A lone leucine, flanked by a proline and a histidine, sat in a loop rich in charged side chains on the target, a cupin type-2 domain-containing protein from Chloroflexota. The binder facing this loop was an antibody Fv. Every structure and binding outcome described here was predicted by computation, and none was measured.

The target sequence: MEKFYFQKGTGNFEKVDAKAFHGGSGYINRERIFPNHNFPFHMNIWELEPGASEGMHKHNEPLHKFRELYYFLEGEGEVGLDNETIKVSKGDSVLINPETDRQIRNVGSDILKVMIIWGM

The starting antibody: VH: EVQLVESGGSVVQPGRALRLSCAASGITVSKNSAYWVRQAPGKGLEWLGVIMDDHGYTYYADSVKGRFTISRDNSKNTLYLQMNSLRIEDTAVYYCAKVVRYSKDSDTFDLVWGQGTTVTVSS VL: QSVLTQPRSVSGSPGQSVTISCTGTSSDLGDDSYVSWYQQHPGKAPKFMIYDNSKRPSGVPDRFSGSKSGNTASLIISGLQAEDEADYYCSSPLALDQVVFGGGTQLTVL

Predicted starting complex, target first:
Amino acid sequence: MEKFYFQKGTGNFEKVDAKAFHGGSGYINRERIFPNHNFPFHMNIWELEPGASEGMHKHNEPLHKFRELYYFLEGEGEVGLDNETIKVSKGDSVLINPETDRQIRNVGSDILKVMIIWGM
Amino acid sequence: EVQLVESGGSVVQPGRALRLSCAASGITVSKNSAYWVRQAPGKGLEWLGVIMDDHGYTYYADSVKGRFTISRDNSKNTLYLQMNSLRIEDTAVYYCAKVVRYSKDSDTFDLVWGQGTTVTVSS
Amino acid sequence: QSVLTQPRSVSGSPGQSVTISCTGTSSDLGDDSYVSWYQQHPGKAPKFMIYDNSKRPSGVPDRFSGSKSGNTASLIISGLQAEDEADYYCSSPLALDQVVFGGGTQLTVL
């Protein structure tokens, strides 16, 4: 058994067209944190470019339901939650149940940076 | 009509590798999660792993972790199971299964199965 | 050994109702868990019958129903027909994105 695992933060974020996520718009830069490890939850760092949106979606598949936590690291934006929208900024967190429709939108002029954690 | 067709099952010796394919039609393989499940002769169903629609994250059962790899090729609309270091206990019918969401605003799903492909590991 | 326990067999006569149970621990089938049920005829692939404890995919007859109470899920088949003779499996998602199947129940229609 290994004593620890290290992933160097290189700034090599994968640039993704948000349409490929959940039908959003613009671009999202993503870093996956230990994507192949059996740690009990999963993590991404996202940087949403100005005007980018994820697209409304749920995480309620029959065999793969999970709660999702957003923790905002930089910038300002909005989170759509079913028919509601909340404003978010650095230090805010949102915990979302599997059945709730959700998306993150960057409505500002700077990068919106968020840590996304999910699990049951 | 959504269909999944597994292929690539054969008789192989222990320690060898084998790649199974699951060709999808009537659905895009990258939408929603897809699974591999096996069934040894006369035994129940055993979940092997998942590839998720969220950028292809994969998770595996402890029994196959480190030996089996799930992948997909979106241009061929095909899911794969790469099996390395095969053991006699890996002898089974292998199924792929695919989540189908009837609409984005609906809580209505199906899980569509292929007919299976047989892997026999023997000396 | 499955962490989800099902009876090895159940039987019923045409037109009657039968119940197939699936029992786990609170960590496996507690309040936050969702059970699916599968039907498998001999030599055939499984068929998705029930998900989210009680929902039916399109095309599954409403004589198949499901429920969950405490750490036990149940598949209820009413108006039993000869073609219902099959093996039935429950499944549940577990922590770390794992999925487990029950050991299976053979239903005989007498």

Residues are numbered sequentially along each chain, without an antibody numbering scheme. The leucine was target L63. Each round mutated the parent sequence, the best design up to that point, and was compared with it.

Round 1 made heavy-chain D54->S/H55->R and light-chain L96->F. D54 had no lasting contact, H55 lay against target F21 with a backbone hydrogen bond to target R32, and L96 touched target N38 and P40. The combination was predicted to be strongly deleterious. No reliable pose emerged, so contacts could not explain the loss, though an arginine near target R30 and R32 might have been repelled.

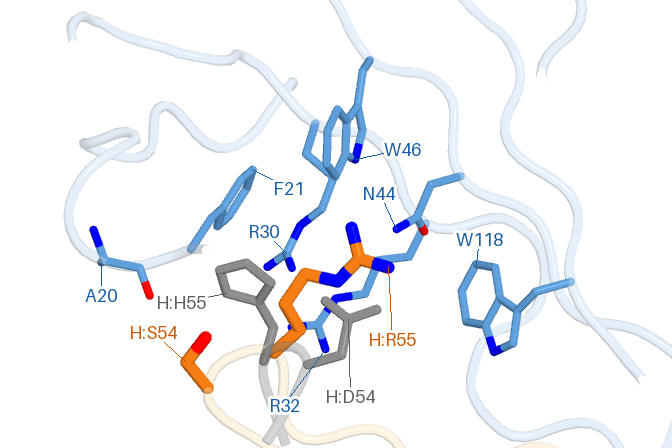
Heavy-chain D54->S/H55->R, laid onto the parent pose near target F21, R30 and R32, with old side chains gray, new ones orange and target residues blue. Throughout, dashed lines are the polar contacts of just the one model drawn; some don't hold up in repeat predictions, and the text doesn't count them.

Round 2 tried heavy-chain K104->N/D107->M and light-chain Y51->I. In CDR-H3, K104 had no regular partner, while D107 formed a salt bridge with target K58 and a hydrogen bond to target N60. Framework Y51 rested on target P62. Predicted affinity decreased sharply, again without a dependable pose. Methionine could replace neither polar bond of the aspartate, which was one plausible cause.

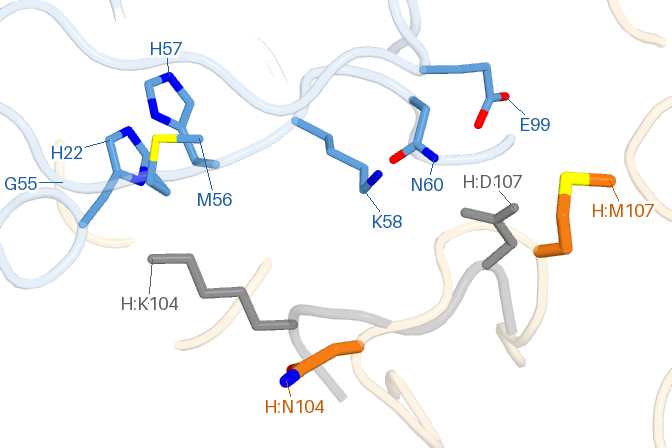
Heavy-chain K104->N/D107->M beside target M56, K58 and N60.

Round 3 combined heavy-chain Y35->F/H55->N with light-chain D52->E. Y35 touched target L63, H55 lay on target F21, and D52 paired with target K65. The variant was predicted to bind more weakly. All three contacts survived, although the backbone bond from position 55 moved from target R32 to R30 and light-chain D97 lost its packing against target H42. These small shifts offered no clear explanation.

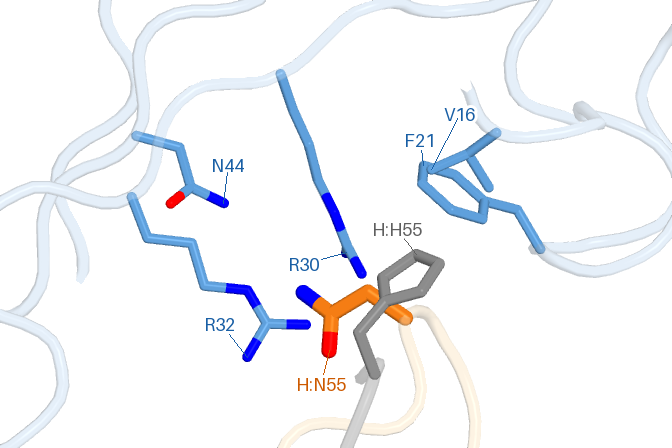
Heavy-chain H55->N near target F21, R30 and R32.

Round 4 introduced heavy-chain S33->V/R101->Y and light-chain S91->R. S33 held target E61 through both backbone and side chain, R101 hydrogen-bonded to target N60, and S91 grazed target L63. The mutations were predicted to destabilize the complex severely. The model could not place the antibody with confidence, leaving the cause open, although valine lacked the hydroxyl that had bonded to the glutamate.

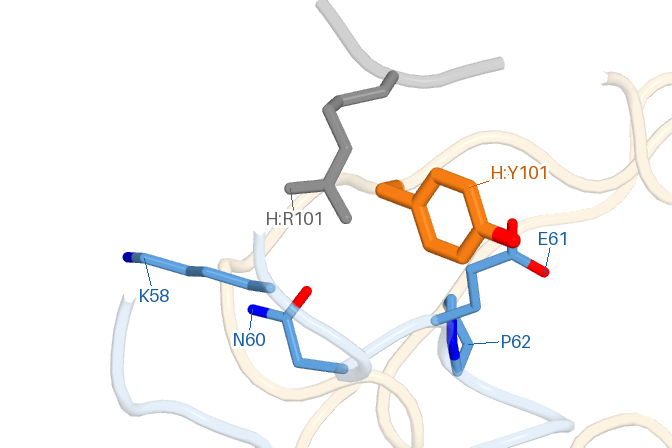
Heavy-chain R101->Y, laid onto the parent pose near target N60 and E61.

Round 5 made heavy-chain D54->S/H55->Y and light-chain P93->A. D54 was still unpartnered, H55 met target F21 and R32, and P93 touched target M120. The set was predicted to be beneficial and became the parent sequence. Y55 nestled against target F21, H22 and W46 and hydrogen-bonded to target H22, E54 and H57. S54 bonded to the backbone of target F21, and A93 met target L63. Tyrosine probably suited this pocket because its ring could contact the aromatic walls while its hydroxyl reached polar groups, though its contribution was not isolated.

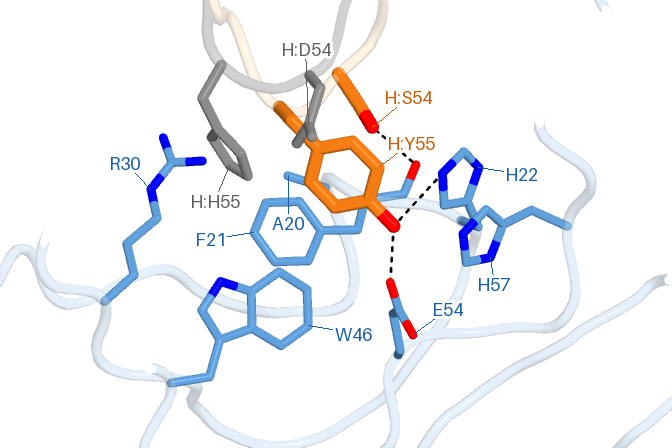
Heavy-chain D54->S/H55->Y among target F21, H22, W46, E54 and H57.

Round 6 brought heavy-chain Y57->D and light-chain S36->D/Q98->N. Y57 lay across target R32, N44 and W118 and hydrogen-bonded to target R30 and N44. S36 brushed target P62 and L63, and Q98 had no regular contact. Predicted affinity increased, and all three mutations were carried forward. D57 formed a salt bridge with target R32, D36 settled against target L63, and N98 remained unengaged. Charge pairing may have been worth more here than the tyrosine's broad contact.

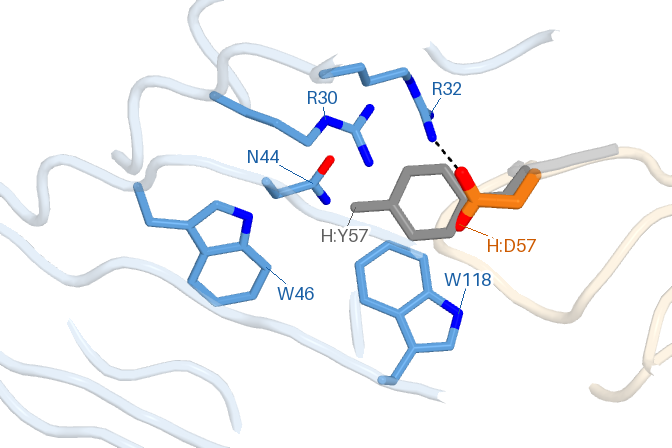
Heavy-chain Y57->D beside target R30, R32, N44 and W118.

Round 7 tested heavy-chain Y35->V/F109->L and light-chain D52->Y. Y35 now engaged target P62, L63 and H64, F109 covered target N60 through P62, and D52 paired with target K65. This antibody was predicted to bind far more weakly. V35 kept only target L63 and L109 only target P62, while Y52 lay against target K65 and E99 with no salt bridge. Reduced coverage of the loop and the missing charge probably both mattered.

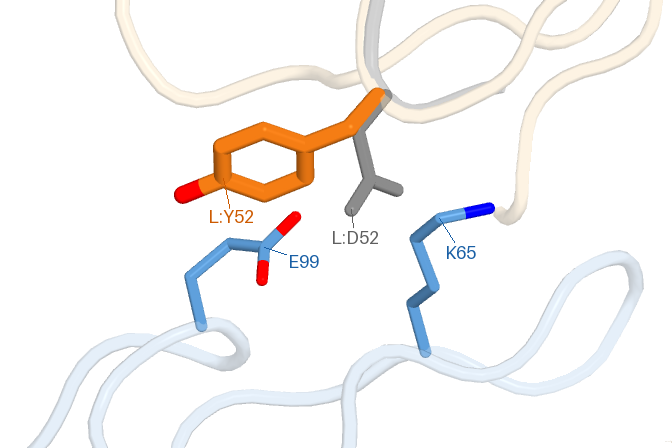
Light-chain D52->Y near target K65 and E99, with the parent laid onto the new pose.

Round 8 made heavy-chain D57->N/F109->M and light-chain D52->L. The aspartates paired with target R32 and K65, respectively, and F109 spanned target N60 through P62. A large decrease in affinity was predicted. Both salt bridges vanished, and M109 reached only target P62. Asparagine retained the shape of aspartate yet scarcely met the arginine, suggesting that this contact depended on charge.

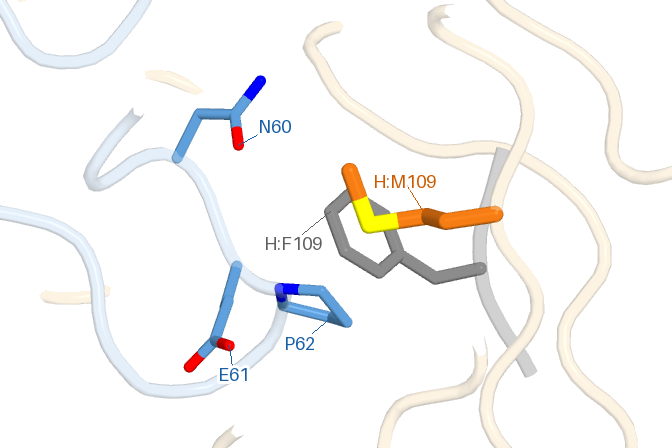
Heavy-chain F109->M against target N60, E61 and P62.

Round 9 joined heavy-chain Y55->A/D57->V to light-chain Y34->F. Y55 filled the aromatic pocket, D57 paired with target R32, and Y34 leaned on target K65. The changes were predicted to be highly deleterious. A55 retained only target F21, V57 touched target W118 in place of the salt bridge, and F34 still met the lysine. The damage therefore seemed to lie in CDR-H2.

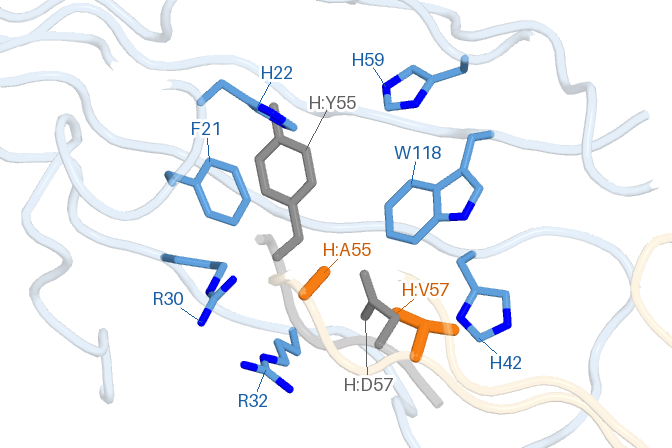
Heavy-chain Y55->A/D57->V near target F21, H22, R32 and W118.

Round 10 tried heavy-chain N32->G/V50->N and light-chain Y34->D. N32 hydrogen-bonded to target E61, V50 touched target H64, and Y34 rested against target K65. The mutations were predicted to stabilize the complex, giving a new parent sequence. D34 joined light-chain D52 in pairing with target K65, and N50 hydrogen-bonded to target H64. These polar matches apparently outweighed the bonds surrendered by G32 and by heavy-chain Y35, which let go of target P62 and H64.

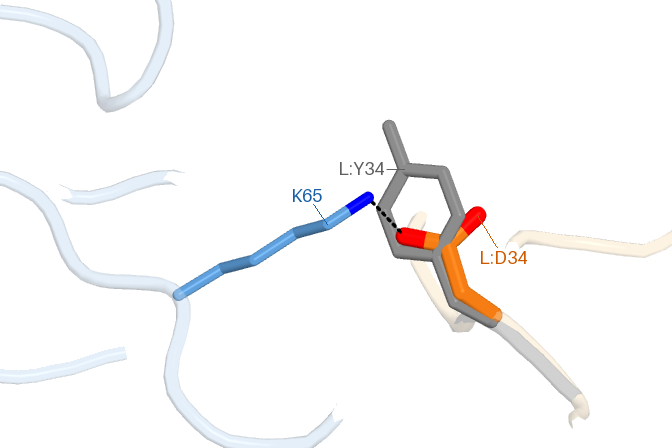
Light-chain Y34->D beside target K65.

Round 11 made heavy-chain Y59->F/R101->M and light-chain S92->K. Y59 lay against target H42 and H64 and hydrogen-bonded to target W118, R101 bonded to target N60, and S92 skimmed target L63. Predicted affinity decreased. F59 preserved the ring contacts but lost the hydrogen bond, and neither M101 nor K92 found a partner. Heavy-chain N50 also released target H64, so several lost polar bonds may have added up.

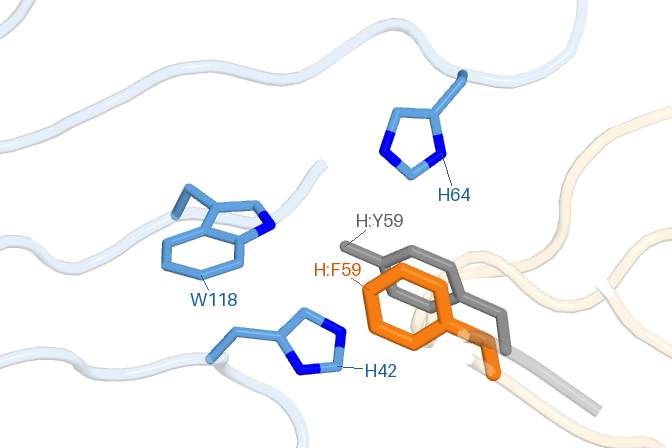
Heavy-chain Y59->F among target H42, H64 and W118.

Round 12 combined heavy-chain Y55->T with light-chain L94->N/V99->G. Y55 occupied its pocket, L94 grazed target M120, and V99 touched target L63. Binding was predicted to be much weaker. T55 kept only backbone bonds to target R30 and R32, and both light-chain positions lost contact. A hydroxyl on so short a side chain presumably could not reach the tyrosine's partners.

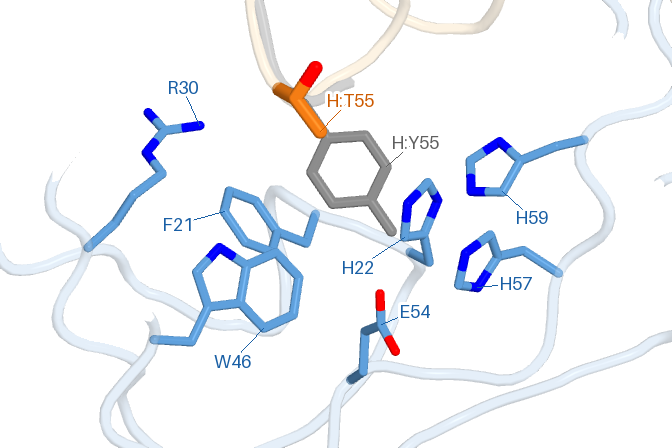
Heavy-chain Y55->T near target F21, H22, W46, E54 and H57.

Round 13 introduced heavy-chain S54->N and light-chain D36->A/A95->M. S54 bonded to the backbone of target F21, D36 touched target L63, and A95 brushed target M120. The trio was predicted to be deleterious. N54 added contacts with target A20 and H22, and M95 reached target P40. However, A36 hardly met target L63 and light-chain V99 lost it, so a looser hold on the leucine may have outweighed the gains.

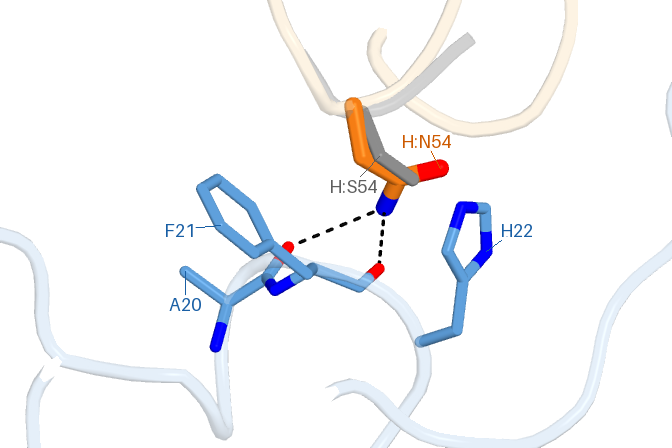
Heavy-chain S54->N beside target A20, F21 and H22.

Round 14 tested heavy-chain Y59->I and light-chain D52->I/A93->F. Y59 engaged target H42, H64 and W118, D52 paired with target K65, and A93 touched target L63 and M120. The model predicted a greatly destabilized complex. Both isoleucines lost the former partners, while F93 lay against target L63 and H64. Heavy-chain N50 and light-chain L96 lost target H64, suggesting that the new ring also crowded its neighbors.

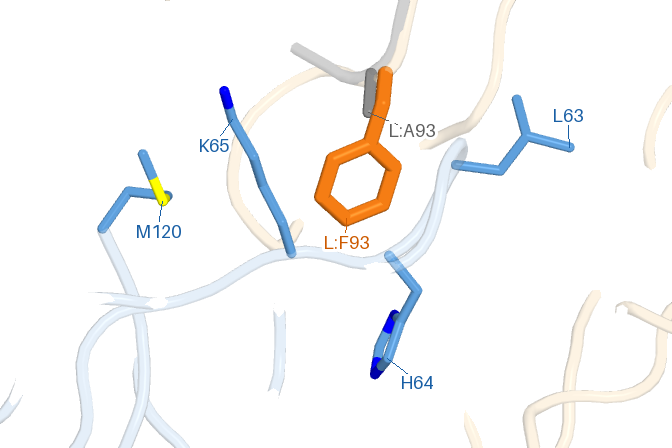
Light-chain A93->F near target L63, H64 and M120.

Round 15 made heavy-chain G32->K/S54->M and light-chain D36->G. G32 only skirted target E61, S54 bonded to the backbone of target F21, and D36 met target L63. The variant was predicted to bind more weakly. K32 touched target E61 without forming a salt bridge, M54 lay on target A20 and F21 without a hydrogen bond, and G36 made no contact. The added packing probably failed to repay these losses.

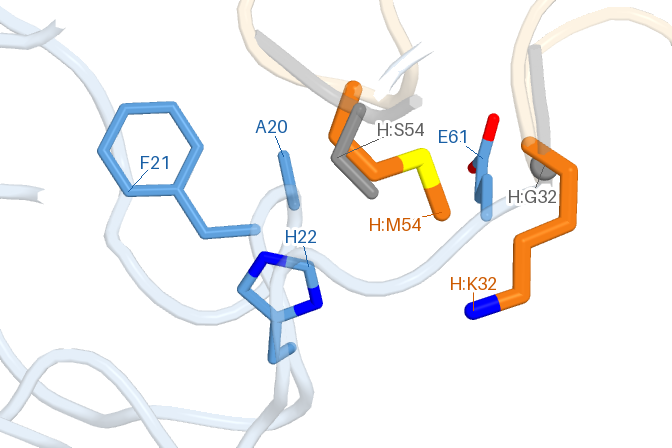
Heavy-chain G32->K/S54->M near target A20, F21 and E61.

Round 16 tried heavy-chain G56->R and light-chain D36->Y/Y51->H. G56 lay just within reach of target R32, D36 touched target L63, and Y51 rested on target P62. Predicted affinity fell. Y36 contacted target P62 and L63 and bonded to the leucine's backbone, but R56 and H51 found no partners, and heavy-chain D57 lost target W118. Those losses may have hidden any benefit from the new tyrosine.

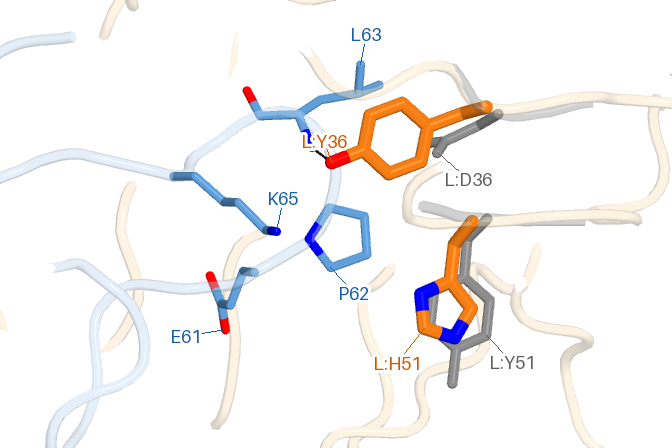
Light-chain D36->Y/Y51->H beside target P62 and L63.

The best design overall came from round 10 and carried heavy-chain N32->G/V50->N/D54->S/H55->Y/Y57->D and light-chain Y34->D/S36->D/P93->A/Q98->N. It had a confidently modelled interface and was predicted to bind far more tightly than the starting antibody.

Its sequence: VH: EVQLVESGGSVVQPGRALRLSCAASGITVSKGSAYWVRQAPGKGLEWLGNIMDSYGDTYYADSVKGRFTISRDNSKNTLYLQMNSLRIEDTAVYYCAKVVRYSKDSDTFDLVWGQGTTVTVSS VL: QSVLTQPRSVSGSPGQSVTISCTGTSSDLGDDSDVDWYQQHPGKAPKFMIYDNSKRPSGVPDRFSGSKSGNTASLIISGLQAEDEADYYCSSALALDNVVFGGGTQLTVL

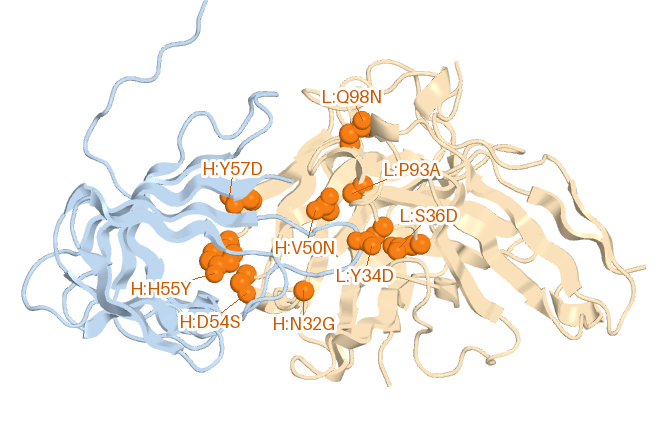
The final complex, with the target pale blue, the antibody pale orange and side chains that differ from the start as orange spheres.

Because mutations always came in groups, the preferences at single positions remained inferences. The predictions favored a tyrosine at heavy-chain 55, filling the pocket of target F21, H22 and W46 and bonding to its polar groups, with a serine beside it at 54. They also favored aspartates opposite the target's basic residues: heavy-chain 57 for R32, heavy-chain 107 for K58, and light-chain 34 and 52 for K65.

Along the target loop from N60 to H64, the favored designs kept aromatic rings at heavy-chain 35, 59 and 109 and light-chain 51, and hydrogen-bonding side chains at heavy-chain 33, 50 and 101. Compact residues at light-chain 36, 93 and 99 surrounded target L63. The predictions argued against neutralizing the salt bridges, shrinking those rings, placing a short or positively charged side chain in the pocket, or trading a hydrogen bond for nonpolar contact alone.